# Fitting a nanobody to a charged helical surface on a YlxR protein

The target is a YlxR domain-containing protein from Cyanobacterium. Its largely helical site mixes acidic and basic side chains with hydrophobic and aromatic ones. A binder must cover the oily parts while leaving nearby charges with either water or a suitable partner.

Target sequence: MRKPNKIKNYRRCISCQKIDHKSNFFRVVKNNAQQIITVDQGMGRSAYICKNVDCVAIAEKKRLAKALKTSIPSDIYQQLWQKLKETKNTVK

Starting nanobody (VHH): QVQLVESGGGLVQVGGSLRLSCVVSGSTIKYYLLGWYRQAPGKRREMVADITYTGLATYAGSVKGRFTISRDNAKKTSYLQMNNVKPEDTGVYYCRLLHDYDYWGQGTQVTVSS

A model of the two together, with the target as the first chain:
């Protein structure tokens, strides 16, 4: 079975390298025109993170700043953790 | 088995200070959130503060500026420094460990007296 050279809407987690459909990740976006960083919205350089504690923690340590090539405001990490806590509640 | 043991609760006068500790033991994953929750009689358990592995802390508005959460990853311990306590801070304080599952301690009583 041949796989296509290009897989639409699949991304790689910056923390664990898992490849999955982009809808299964948190997305952090750096908008270069406005120099702002957003979660799950916006246009620009994007980083994808699995929705689990390990991957968010690894992203917070180093991987997110590296992937977006900028310092990351603490508010962005607070948003990721809040969304993760909400996701765990709804999955249960 | 993961266990959480709180300590440091007791009686404290309004405006005083108290420091709570929570020791994590058993099988422990490296990256987990540690938190403190409280429950007053007749009320729901509410978040007080939590802290990530790297030290990013989040506080309930009612305690911001008065309480400080910290952790020592080597000792697997979480601390809640309670300053300028008020009567509404009275309750049972629970330690929480969040990863794949939630783990809760048994709680430690804090009573603020005038």
């Amino acid at each position: 079975m041949r796989k296509p050279n290009k897989i639409k809407n699949y991304r790689r987690c910056i923390s664990c390298q898992k490849i999955d459909h982009k809808s299964n990740f948190f997305r952090v976006v750096k908008n270069n025109a406005q120099q702002i960083i957003t979660v799950d919205q916006g246009m620009g350089r994007s980083a994808y993170i699995c929705k689990n504690v390990d991957c968010v923690a690894i992203a917070e340590k180093k991987r997110l700043a590296k992937a977006l090539k900028t310092s990351i405001p603490s508010d962005i990490y607070q948003q990721l953790w809040q969304k993760l806590k909400e996701t765990k509640n709804t999955v249960k | 088995q993961v266990q959480l043991v709180e300590s440091g609760g007791g009686l404290v006068q309004v405006g005083g200070s108290l420091r709570l500790s929570c020791v994590v033991s058993g099988s422990t994953i490296k990256y987990y959130l540690l938190g403190w929750y409280r429950q007053a009689p007749g009320k729901r358990r509410e978040m007080v503060a939590d802290i990530t592995y790297t030290g990013l802390a989040t506080y309930a508005g009612s305690v911001k500026g008065r309480f400080t959460i910290s952790r020592d990853n080597a000792k697997k311990t979480s601390y809640l420094q309670m300053n300028n306590v008020k009567p509404e801070d009275t309750g049972v304080y629970y330690c929480r460990l969040l990863h794949d599952y939630d783990y809760w301690g048994q709680g430690t009583q804090v009573t603020v007296s005038s």

All structures and binding effects here are computed predictions, not measurements. Numbering runs sequentially along each chain, without an antibody scheme. Each round tests a change to the working design, the best so far, beginning with the starting nanobody.

## Round 1

What happens with H99→W in the binder's CDR3?

Prediction: Binding is predicted to weaken. Like histidine, tryptophan packs against target V53 and D54 and hydrogen-bonds to D54, but a backbone hydrogen bond to target K88 disappears. The larger ring may displace the loop.

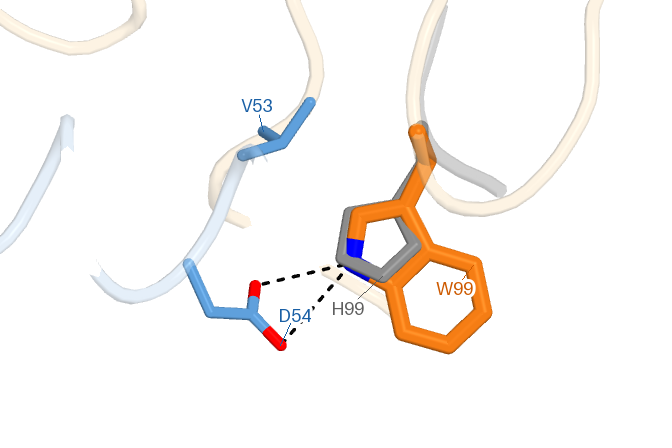
H99→W beside target V53 and D54, with the old side chain gray, the new one orange and target residues blue. Here and below, any dashes link polar atoms that lie close in one sampled model; the discussion ignores those that don't recur across predictions.

## Round 2

How does L56→H in CDR2 fare?

Prediction: It is expected to reduce affinity sharply. Leucine lies against target E60, Y77 and Q78, whereas the variant cannot be placed reliably. A flat, polar ring probably suits this surface less than a branched hydrocarbon.

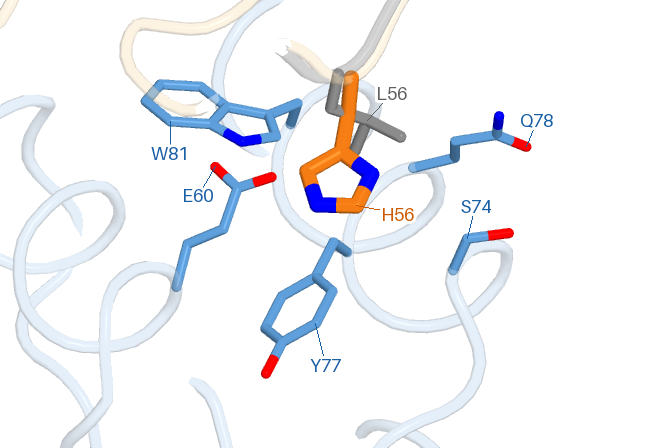
L56→H with target E60, S74, Y77, Q78 and W81.

## Round 3

What does L98→K in CDR3 do?

Prediction: The variant comes out far behind in the prediction. Leucine rests against target K88, while lysine yields no dependable model of the complex. Replacing a hydrophobic neighbour with another positive charge plausibly causes repulsion.

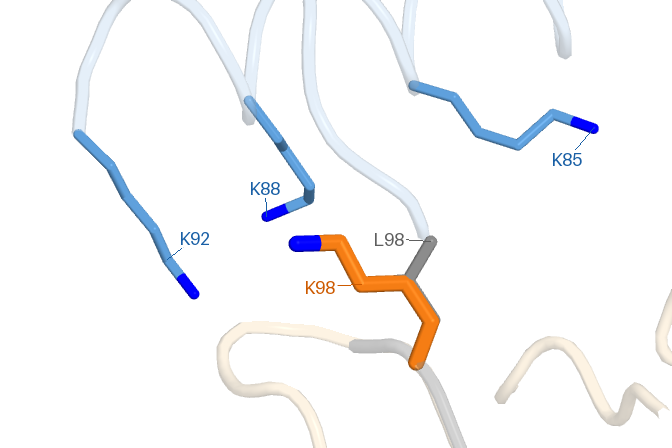
L98→K laid onto the earlier design's pose, with target K85, K88 and K92.

## Round 4

What follows from Y32→V in CDR1?

Prediction: Expected affinity is about the same, and tyrosine stays. Both residues only graze target V53, although binder L33 loses its packing against target W81. The aromatic ring appears dispensable.

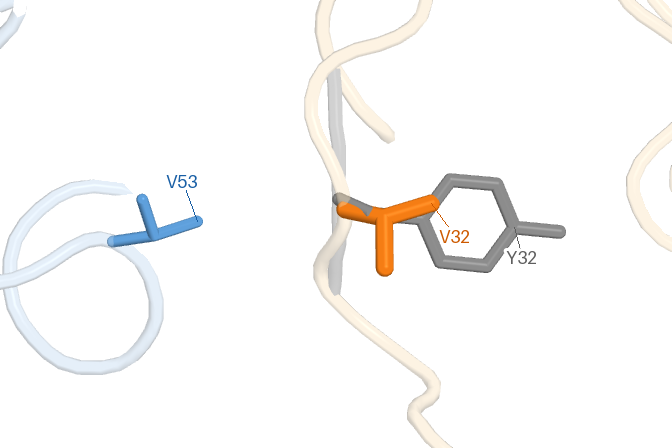
Y32→V with target V53.

## Round 5

How does T54→S in CDR2 affect binding?

Prediction: It is expected to enhance affinity, and S54 enters the working design. Threonine hydrogen-bonds to target E60 and packs against E60 and K61; serine keeps only the E60 packing. These losses do not explain the gain, though removing a methyl group might ease crowding.

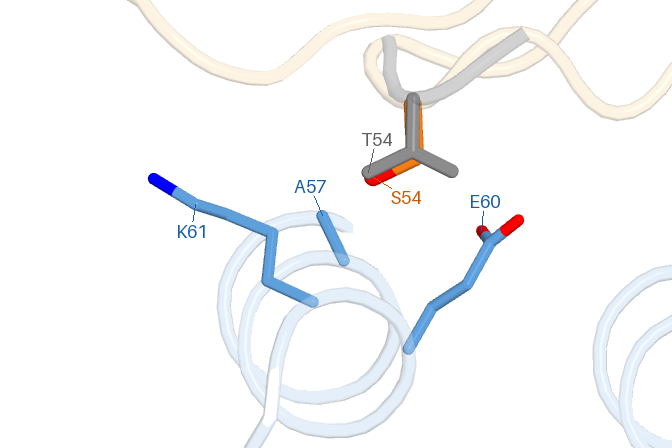
T54→S with target A57, E60 and K61.

## Round 6

What is the effect of L98→P in CDR3?

Prediction: The variant is predicted to bind much more weakly. Leucine now touches target K85 as well as K88, but with proline the binding arrangement is uncertain. Proline may distort the loop and, like lysine, may fail to reproduce leucine's hydrophobic packing.

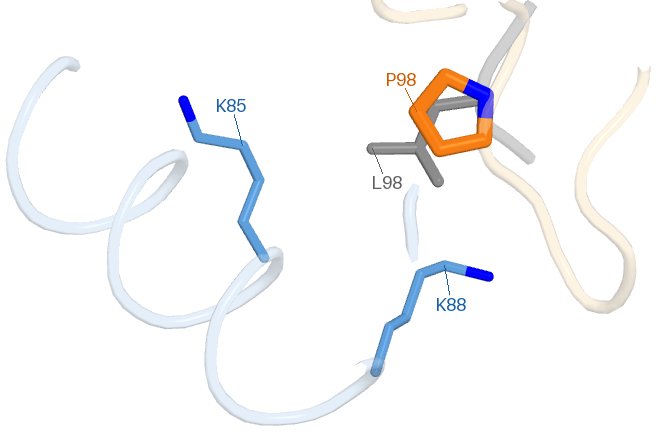
L98→P with target K85 and K88.

## Round 7

How does Y31→F in CDR1 compare?

Prediction: This change is expected to hurt. Tyrosine covers target A57, I58 and K61. Phenylalanine keeps the first two and exchanges K61 for D54, while binder L33 gains contact with target K85. The hydroxyl may help orient the ring, although its initial hydrogen bond to K61 is already absent from the working design.

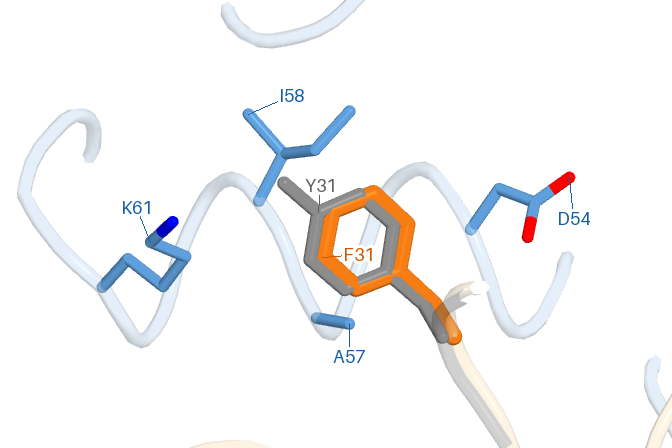
Y31→F with target D54, A57, I58 and K61.

## Round 8

What about Y31→L at the same position?

Prediction: A large drop in affinity is expected. Tyrosine's contacts with target A57, I58 and K61 give way to an unreliable placement. Since phenylalanine costs less, a broad aromatic face seems to matter beyond simple hydrophobicity.

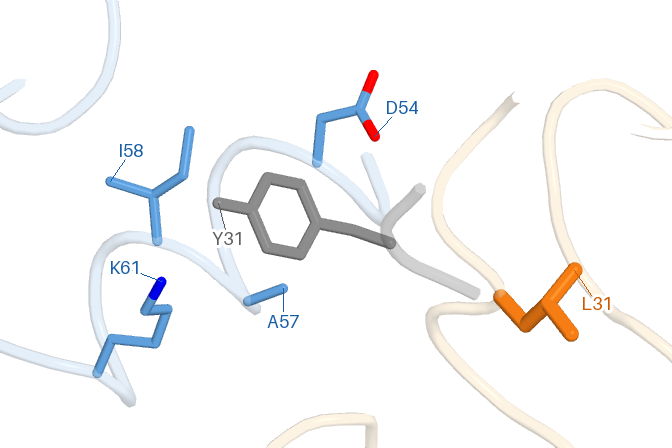
Y31→L laid onto the earlier design's pose, with target D54, A57, I58 and K61.

## Round 9

Where does H99→F in CDR3 leave the design?

Prediction: It falls far behind in the prediction. Histidine touches target V53 and hydrogen-bonds to D54 and, through its backbone, K88; phenylalanine gives no convincing complex. Histidine and tryptophan both offer a ring NH to D54. Phenylalanine has none, which may explain its greater penalty.

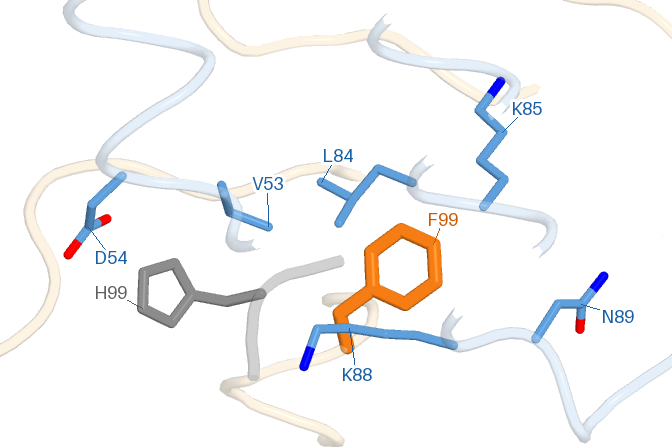
H99→F with target V53, D54, L84, K85, K88 and N89.

## Round 10

What does L33→M in CDR1 bring?

Prediction: It is predicted to weaken binding greatly. Leucine packs against target V53 and W81, while the methionine variant has no reliable docked position. Both side chains are hydrophobic, so leucine's compact, branched shape probably matters.

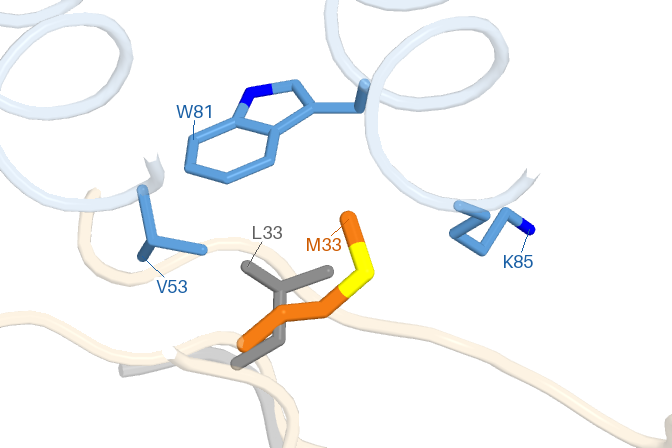
L33→M with target V53, W81 and K85.

## Round 11

How does the binder respond to Y32→W in CDR1?

Prediction: Much weaker binding is expected. Tryptophan, like tyrosine, merely brushes target V53, and binder L33 gains packing against target K85. The contacts leave the loss unexplained; with valine tolerated, extra bulk may be disturbing the loop.

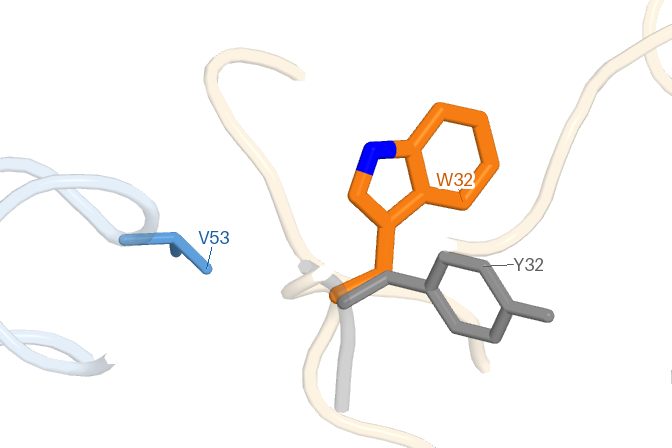
Y32→W with target V53.

## Round 12

What comes of T52→L in CDR2?

Prediction: It is expected to hurt badly. Threonine hydrogen-bonds to target E60 and packs against W81, whereas the variant's position is doubtful. Leucine is larger and lacks a hydroxyl, so it may crowd the site and deprive E60 of a partner.

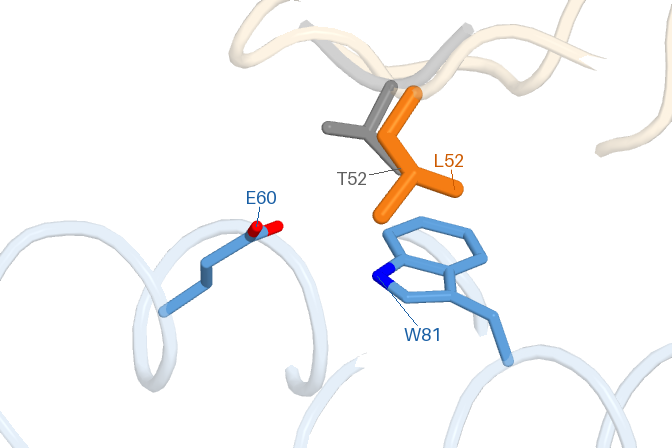
T52→L with target E60 and W81.

## Round 13

How does Y101→D in CDR3 perform?

Prediction: It comes out ahead in the prediction, so D101 joins S54 in the working design. Tyrosine only skims target K88, and aspartate makes no lasting target contact. Binder Y31 also loses packing against target K61, as does binder L56 against target E60. Contacts cannot account for the gain, but longer-range attraction to the target's lysines might.

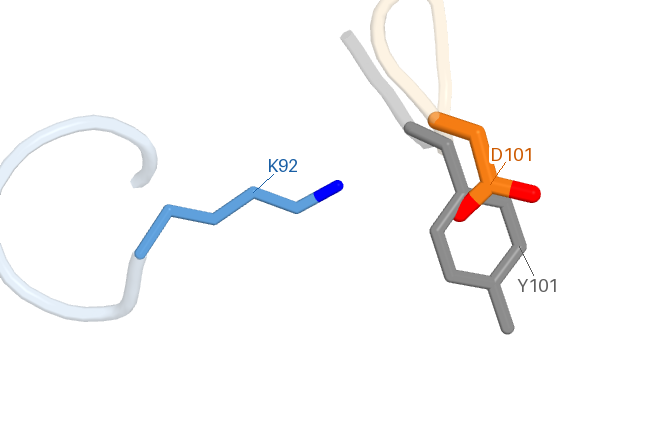
Y101→D with target K92.

## Round 14

What results from D50→E in CDR2?

Prediction: Affinity is expected to fall steeply. Both acids form a salt bridge with target K85, but binder H99 loses packing against target D54. Charge alone seems insufficient: the extra methylene may shift how the nanobody sits.

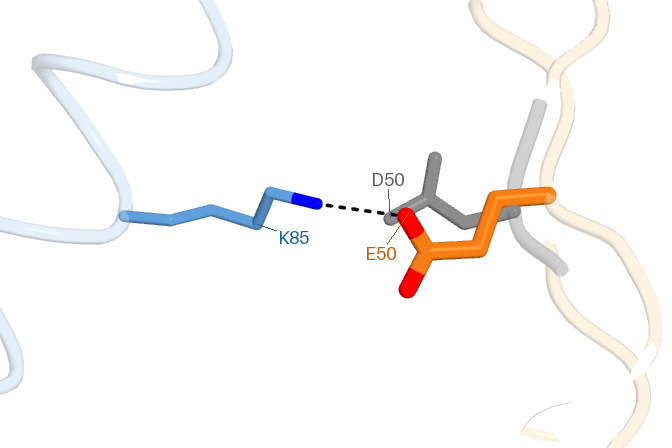
D50→E with target K85.

## Round 15

What effect does Y32→G have in CDR1?

Prediction: It is predicted to strengthen binding, and G32 is carried forward. The position still hardly meets target V53, but binder Y31, L33 and T52 gain packing against target D54, K85 and E60, respectively. With valine neutral and tryptophan costly, removing the side chain may give the loop room to settle. The K85 contact alone is no explanation, since it also appears with tryptophan.

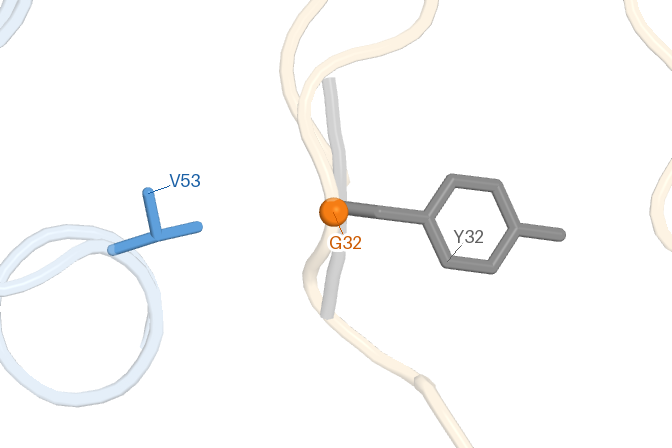
Y32→G with target V53.

## Round 16

How does Y31→L fare with G32 beside it in CDR1?

Prediction: The variant is again predicted to bind far more weakly. Tyrosine now covers target D54, A57 and I58, while leucine leaves the complex poorly defined. The apparent need for an aromatic ring persists.

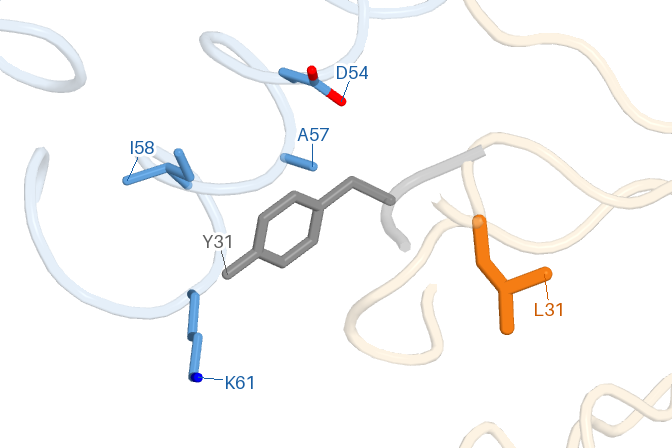
Y31→L laid onto the earlier design's pose, with target D54, A57, I58 and K61.

## Round 17

What happens with D50→R in CDR2?

Prediction: This change is expected to reduce affinity severely. Aspartate pairs with target K85, but arginine gives no trustworthy binding arrangement. It probably repels the lysine and, like glutamate, may be too long.

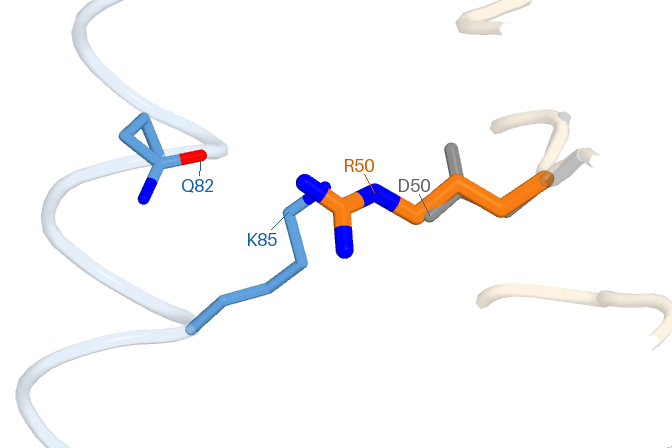
D50→R laid onto the earlier design's pose, with target Q82 and K85.

## The resulting design

The overall best combines T54→S, Y101→D and Y32→G. It is predicted to bind much more tightly than the starting nanobody, with a confidently modelled interface.

Final sequence: QVQLVESGGGLVQVGGSLRLSCVVSGSTIKYGLLGWYRQAPGKRREMVADITYSGLATYAGSVKGRFTISRDNAKKTSYLQMNNVKPEDTGVYYCRLLHDDDYWGQGTQVTVSS

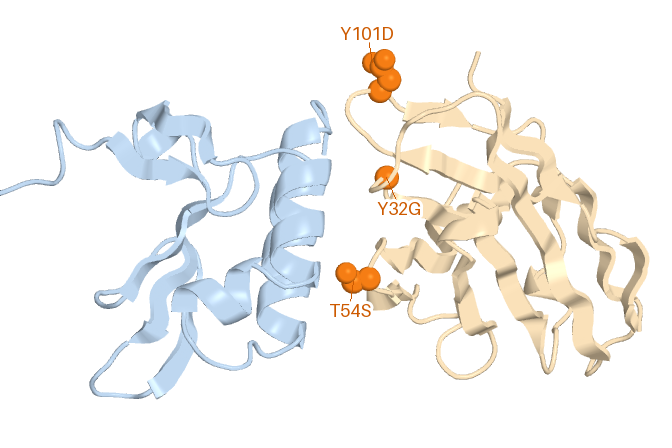
The whole final complex, with the target pale blue, the binder pale orange and side chains that differ from the start as orange spheres.

## What this target wants from a binder

The predictions favor an aromatic ring, preferably tyrosine, at binder position 31 over target D54, A57 and I58. They favor a short acid, D50, paired with target K85, and a small hydroxyl-bearing residue, T52, bonding to target E60 beside W81. Binder H99 supplies a compact hydrogen-bonding ring against target V53 and D54.

Leucine is favored at binder position 33, against target K85, and at 56, against target E60, Y77 and Q78. Binder L98 also fares better than either replacement, although it is not among the final contacts.

Around these anchors, the predictions favor smaller residues: glycine at binder position 32, serine at 54 and aspartate at 101. They disfavor added bulk at 32, 50, 52 and 99, proline at 98, and positive charges facing the target's lysines. Binder K30 remains close to target K61, a possible repulsion that no round tests.